# Reading a binder's interface with ribosomal protein uS8

The target is small ribosomal subunit protein uS8 from Candidatus Berkelbacteria.

Target sequence: MTDTLSDLLTRLRNATMASKELVMVKPSRAVTAVLKVLEEEGFVIKTSTTEDHCEVRLNTAQPIIHIKRLSKPGIRRYVKSSAIPRPRTGLGLIVISTPKGVLSGNQARKQKVGGELICEVW

Starting minibinder sequence: GLNLDEPYSKRELRAVQRRGARIVERIIQKNPRPSRSAVRAIKRLRRRLGNPRLTRRGGEEVIRELEALL

Structure prediction before any mutation:
Amino acid sequence: MTDTLSDLLTRLRNATMASKELVMVKPSRAVTAVLKVLEEEGFVIKTSTTEDHCEVRLNTAQPIIHIKRLSKPGIRRYVKSSAIPRPRTGLGLIVISTPKGVLSGNQARKQKVGGELICEVW
Amino acid sequence: GLNLDEPYSKRELRAVQRRGARIVERIIQKNPRPSRSAVRAIKRLRRRLGNPRLTRRGGEEVIRELEALL
């Protein structure tokens, strides 16, 4: 099965390497939720989702330089709120799936919820 | 030659953004825990690269400053 979240992250990385401003991805609840966090954090300007496609407009003022999947099918990484890592570089954010929704690591720590680590972005 | 006070074209801006991104990646590969001042500098320089009106002079300056962090 194609993992739609892994596909999203690959397409975002490839678009950044090619300096594209628009990216097309398959929609899913997970994809949409991650994109909302990236939009709130300034990496994405806007998303437009139809039944078959999700069009993502990237923020050229805050380009994604690094994006890495932290939890994969078969290797799930769950953490308590106190154990949510920060990016080692001091740049960017961690995206985490929690019972309160997909949040940035900072938001999850403030809400004192843990969850499954999704990706690191800077 | 080049008019350094003119903004990059879109194609040129994307190219300098790619160059900057590769340099940032190298900086972090060499020092995975950069100082707070280096992090602030990287963030500032990344913002400058994202400016659609970045001039050729500004882009050369940003690249030089990033390279100084290697």

Every structure here, and every verdict on whether a mutation helps, harms or preserves binding, comes from computation rather than measurement.

## The binder's helices

Q: The starting design cannot be placed reliably on the target, so its residues have no known partners. What does Q17N/I42V do, shortening one side chain in each binder helix?

A: Predicted affinity decreases. The mutant's position is also uncertain, so there are no contacts to explain the result.

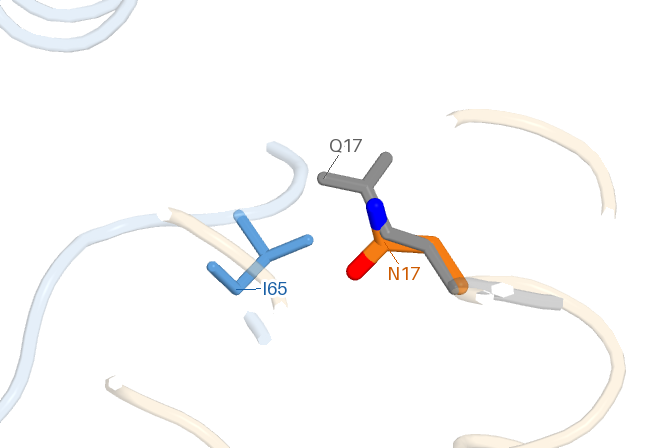
Q17N near target I65, with the designs superimposed; in close-ups the old side chain is gray, the new one orange and target residues blue. Here and below, any dashes link polar atoms that lie close in one sampled model; a bond that most other predictions lack is treated as absent in the text.

Q: Binder R18 and V24, both in helix 1, likewise have no established contacts. How does R18W/V24L fare?

A: It is expected to be a weaker binder than the start. The added hydrophobic bulk yields no dependable docking, and the cause of the decline is unclear.

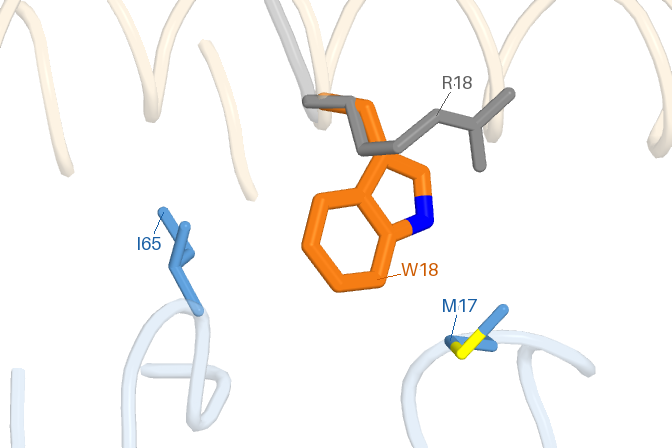
R18W near target M17 and I65, with the designs superimposed.

Q: What about K10L/G20A, at two other helix 1 positions with no known partners?

A: Predicted binding is improved, and this mutant becomes the best design so far. It now docks in a credible position, although neither new residue consistently touches the target. The benefit may be indirect: alanine favors a helix more than glycine does, and leucine removes a positive charge from a very basic binder.

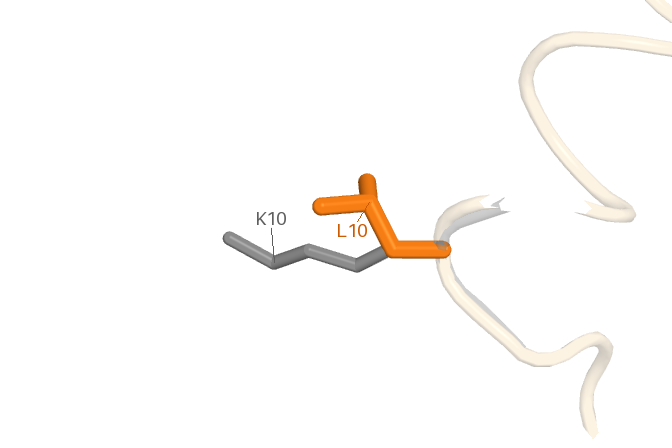
K10L with the designs superimposed, and no target residue near enough to be drawn.

## Around target Q62

Q: In the best design so far, binder R14 in helix 1 forms a salt bridge with target E21, and binder R46 in helix 2 rests against target Q62. What follows from R14Y/R46M?

A: The modelled interaction gets much weaker, and the docking becomes unreliable again. Tyrosine cannot supply the charge for the salt bridge, a plausible cause, though methionine may contribute.

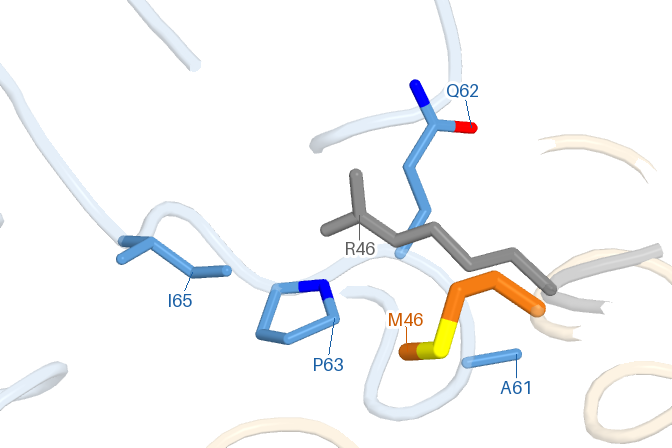
R46M beside target A61, Q62, P63 and I65, with the designs superimposed.

Q: Binder R18 lies against target S19, and binder R46 against target Q62. What happens with R18Q/R46K?

A: Predicted affinity falls sharply, leaving no trustworthy arrangement to inspect. Lysine keeps the charge at position 46, so either charge is not enough there or the loss of binder R18 is costly.

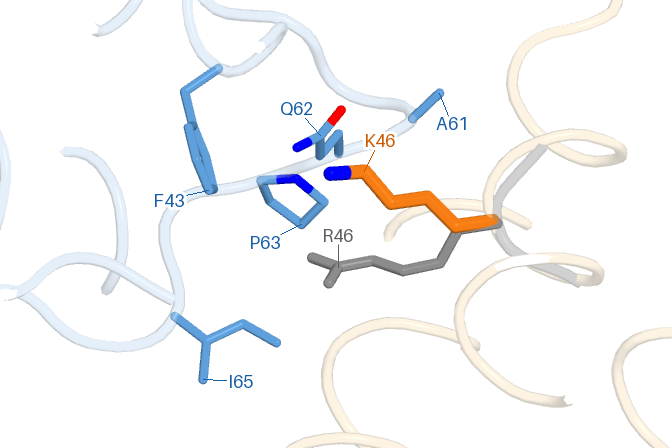
R46K beside target F43, A61, Q62, P63 and I65, with the designs superimposed.

Q: P32K/R46T changes a binder loop proline that grazes target R88 and T89, along with the arginine against target Q62. What is the effect?

A: The predicted effect is strongly negative, and the binder has no clear placement. Replacing proline may loosen the loop while bringing a positive charge near target R88. Threonine, short and branched, may also suit helix 2 poorly.

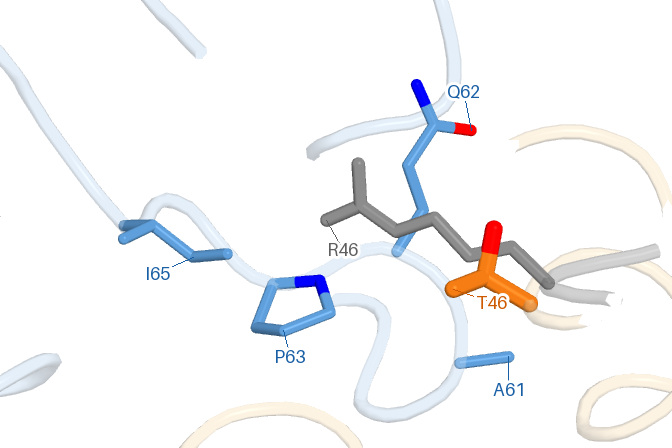
R46T beside target A61, Q62, P63 and I65, with the designs superimposed.

Q: Binder R11 in helix 1 has no lasting contact with the target, while binder R46 leans on target Q62. Where does R11E/R46Q lead?

A: This mutant is expected to be a much stronger binder and becomes the best design so far. Binder Q46 keeps the contact with target Q62, binder L49 now meets target A61, and binder E11 stays off the interface. Neutral, polar glutamine may fit this spot well, or shedding positive charge may help against a basic target. Neither mutation is tested alone.

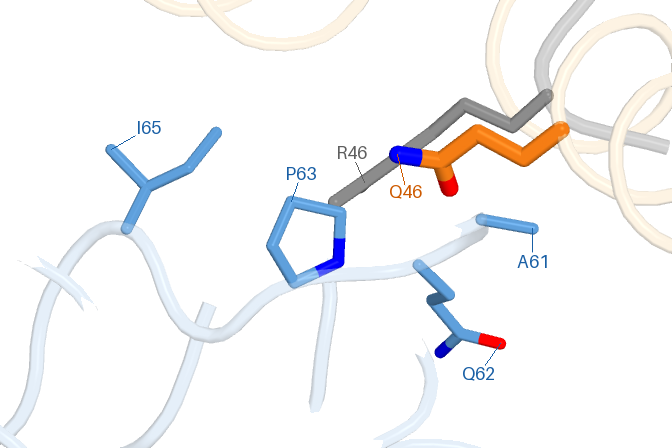
R46Q beside target A61, Q62, P63 and I65.

## Target I65 and the neighboring loops

Q: In helix 1, binder Q17 hydrogen-bonds to target T60 and lies against T60 and A61, while binder E25 sits on target I65. What does Q17S/E25V do?

A: Predicted binding is greatly reduced. Binder V25 still touches target I65, but binder S17 keeps only a contact with target T60, without the hydrogen bond. Binder R14 also ends up near the like charge of target R57. Serine is probably too short to do glutamine's job.

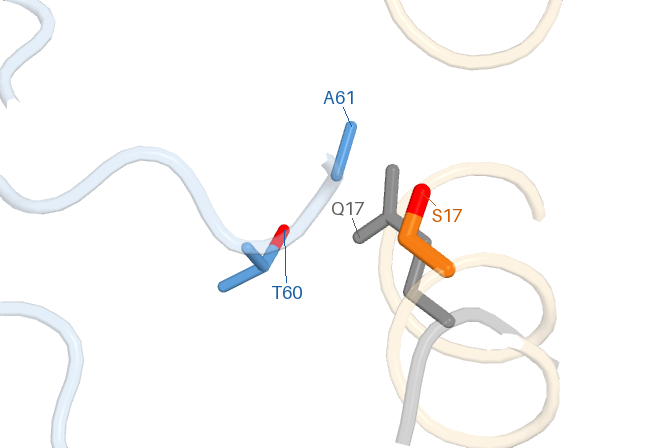
Q17S beside target T60 and A61.

Q: Binder E25 contacts target I65, and binder L49 in helix 2 contacts target A61. How does E25Q/L49Y compare?

A: The modelled interaction weakens greatly, and the binder's position becomes doubtful. Glutamine is about the size of glutamate, so crowding by the larger tyrosine is a reasonable suspicion, though an effect of the lost charge cannot be excluded.

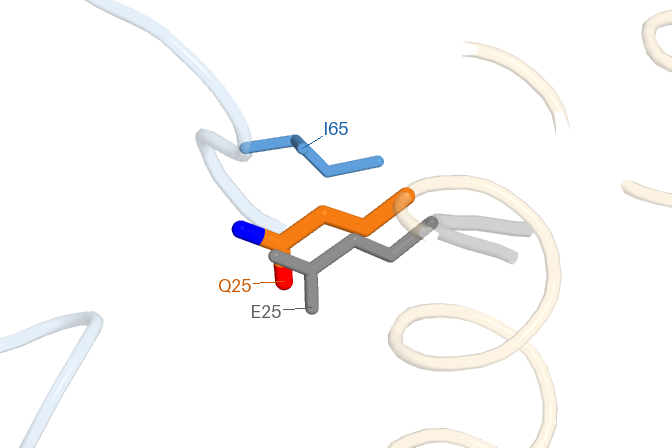
E25Q beside target I65.

Q: E25L/R33L puts leucine in place of the binder glutamate on target I65 and of a loop arginine that only brushes target R88. What is the result?

A: Predicted affinity decreases. Binder L25 keeps the contact with target I65, and binder L33 settles against target R88. These contacts look reasonable and do not explain the decline.

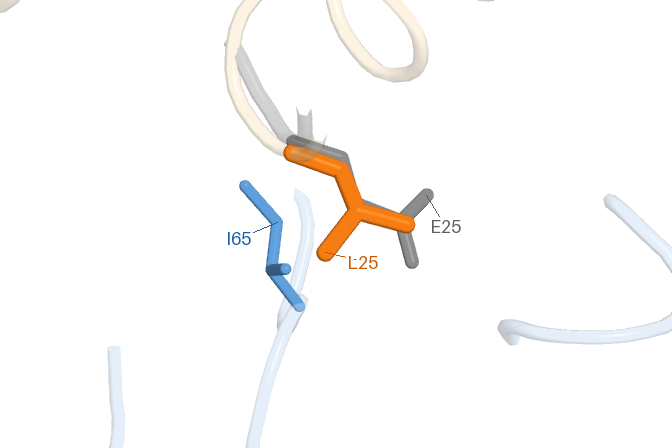
E25L beside target I65.

Q: Binder A21 in helix 1 nestles against target P63, and binder Q46 against target Q62. What comes of A21S/Q46E?

A: A much weaker binder is expected, with no dependable docking. Serine brings a hydroxyl to a nonpolar contact, and glutamate puts a charge where a neutral amide sat. Either could be costly if partly buried.

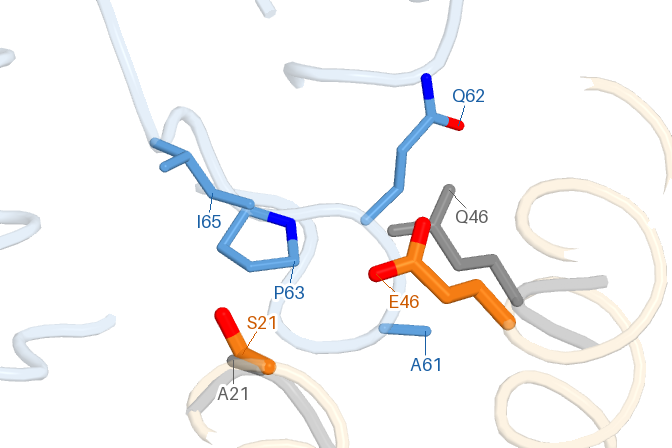
Q46E and A21S beside target A61, Q62, P63 and I65, with the designs superimposed.

## From target E21 to the patch around L91

Q: Binder P34 in the loop touches target T89, and binder K43 in helix 2 lies along target L91. What does P34S/K43T bring?

A: The predicted effect is large and negative, and the complex is no longer well defined. Both replacements are small and polar, so they probably offer less nonpolar surface than the proline ring and the lysine's long stem.

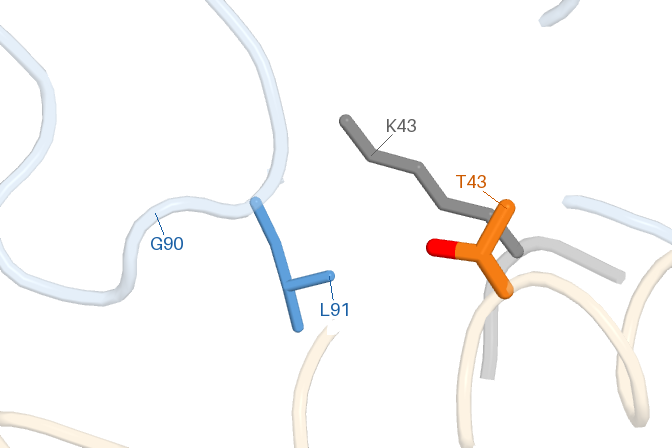
K43T beside target G90 and L91.

Q: Binder R18 now only skims target S19, while binder E25 rests on target I65. How does R18H/E25D do?

A: Predicted affinity drops steeply, and the binder cannot be placed with any assurance. Aspartate has less reach than glutamate and is less favorable in a helix, which may matter, but the histidine could share the blame.

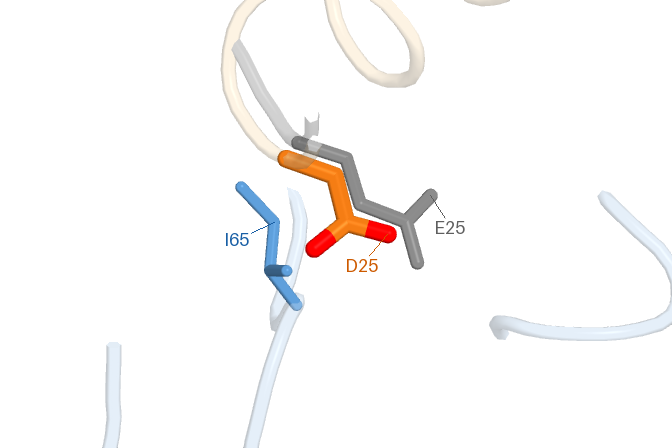
E25D beside target I65.

Q: Binder I28 in helix 1 sits against target L91 and W122, and binder G50 in helix 2 lightly touches target A61. What happens with I28H/G50L?

A: The modelled interaction gets far weaker, with no reliable binding position. Polar histidine is likely a poor match for the two hydrophobic target residues. Leucine may also be troublesome, since glycine at a helix end often takes a backbone shape that other residues resist.

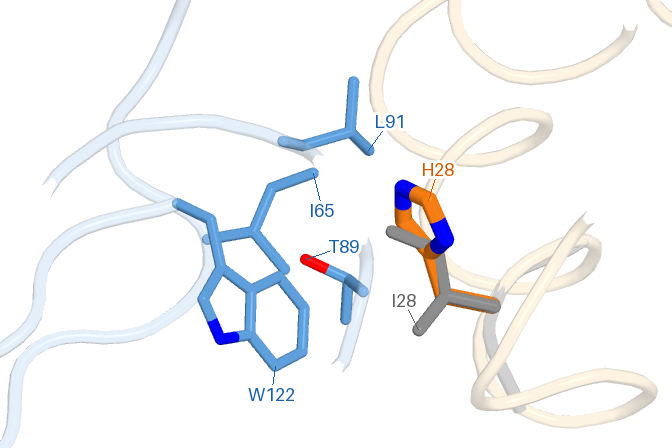
I28H beside target I65, T89, L91 and W122, with the designs superimposed.

Q: Binder R14 touches target E21 and T60 and makes the salt bridge with E21, while binder E25 contacts target I65. What is the effect of R14A/E25T?

A: Predicted binding is reduced by a wide margin. The salt bridge is gone, binder A14 hardly reaches target E21, and binder T25 only grazes target I65. Both side chains appear too short for their partners.

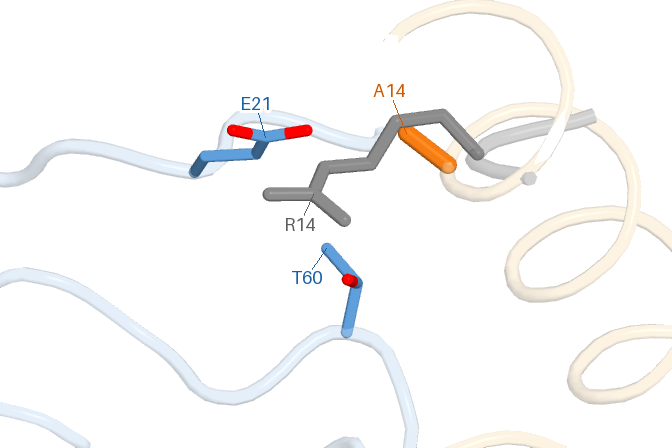
R14A beside target E21 and T60.

Q: E25R/I28M lengthens the binder residue on target I65 and the one against target L91 and W122. How does this mutant fare?

A: Predicted affinity goes down. Binder R25 lies on target I65 and hydrogen-bonds to its backbone, and binder M28 keeps both hydrophobic partners, but binder P34 loses touch with target T89. Flexible methionine may hold this region less firmly than isoleucine. A new hydrogen bond does not guarantee a better design.

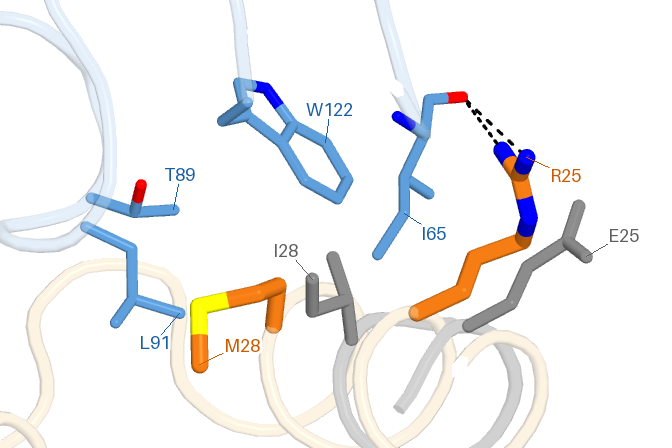
I28M and E25R beside target I65, T89, L91 and W122.

Q: What if R14L/E25W puts hydrophobic residues in place of the binder arginine paired with target E21 and the binder glutamate on target I65?

A: The mutant is expected to bind much more weakly, and its docking is uncertain. Tyrosine, alanine and leucine at position 14 all accompany large predicted losses. Each comes with a second mutation, but the pattern suggests that the salt bridge matters.

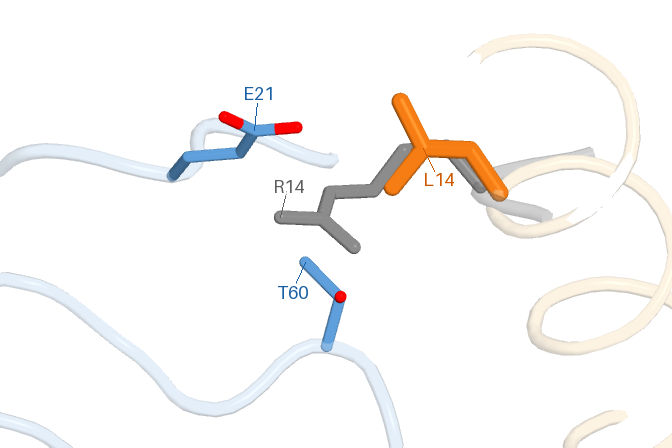
R14L beside target E21 and T60.

Q: Binder E25 lies on target I65, and binder P34 on target T89. What does E25R/P34L do?

A: The modelled interaction gets stronger, and both mutations are kept. Binder R25 stays on target I65. Binder L34 touches target L91 and forms a backbone-to-backbone hydrogen bond with target T89, while binder K43 loses its contact with target L91. Unlike proline or serine, leucine offers both a backbone NH and a hydrophobic side chain, a plausible reason for the gain. E25R also appears in a less successful mutant, which points toward P34L without isolating it.

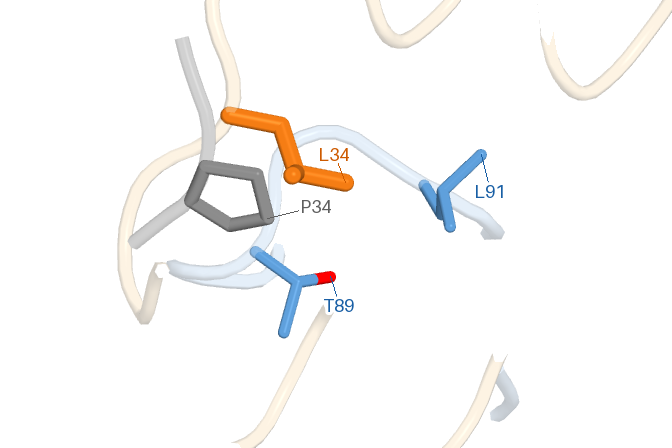
P34L beside target T89 and L91.

## What this target wants

The best design overall carries K10L/R11E/G20A/E25R/P34L/R46Q. It is expected to be a much stronger binder than the start, and its interface is predicted with confidence.

Final sequence: GLNLDEPYSLEELRAVQRRAARIVRRIIQKNPRLSRSAVRAIKRLQRRLGNPRLTRRGGEEVIRELEALL

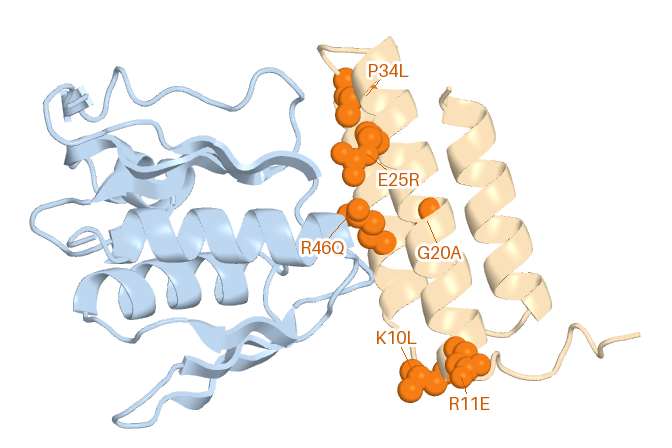
The whole final complex, with the target pale blue, the binder pale orange and the side chains that differ from the start as orange spheres.

The predictions favor hydrophobic side chains around target L91, supplied by binder I28, L34, V39 and I42. Binder I28 also reaches target T89 and W122, and the backbone of binder L34 hydrogen-bonds to target T89. Target I65 is covered by binder V24 and R25, though position 25 shows no simple rule, and hydrophobicity there is not enough.

Elsewhere they favor polar side chains with enough reach: arginine at binder position 14 for target E21, glutamine at 17 for the hydrogen bond to target T60, and glutamine at 46 against target Q62. Leucine at binder position 49 covers target A61. Without any lasting contact, binder L10, E11 and A20 may help through helix stability or overall charge.

The predictions argue against removing the charge at binder position 14, shortening 17 or 25, putting polar residues at 21, 28 or 34, and adding bulk at 49 or 50. Binder R33 remains near the like charge of target R88, but the mutant that replaces it with leucine has lower predicted affinity. Because all mutations come in pairs, each of these preferences is an inference.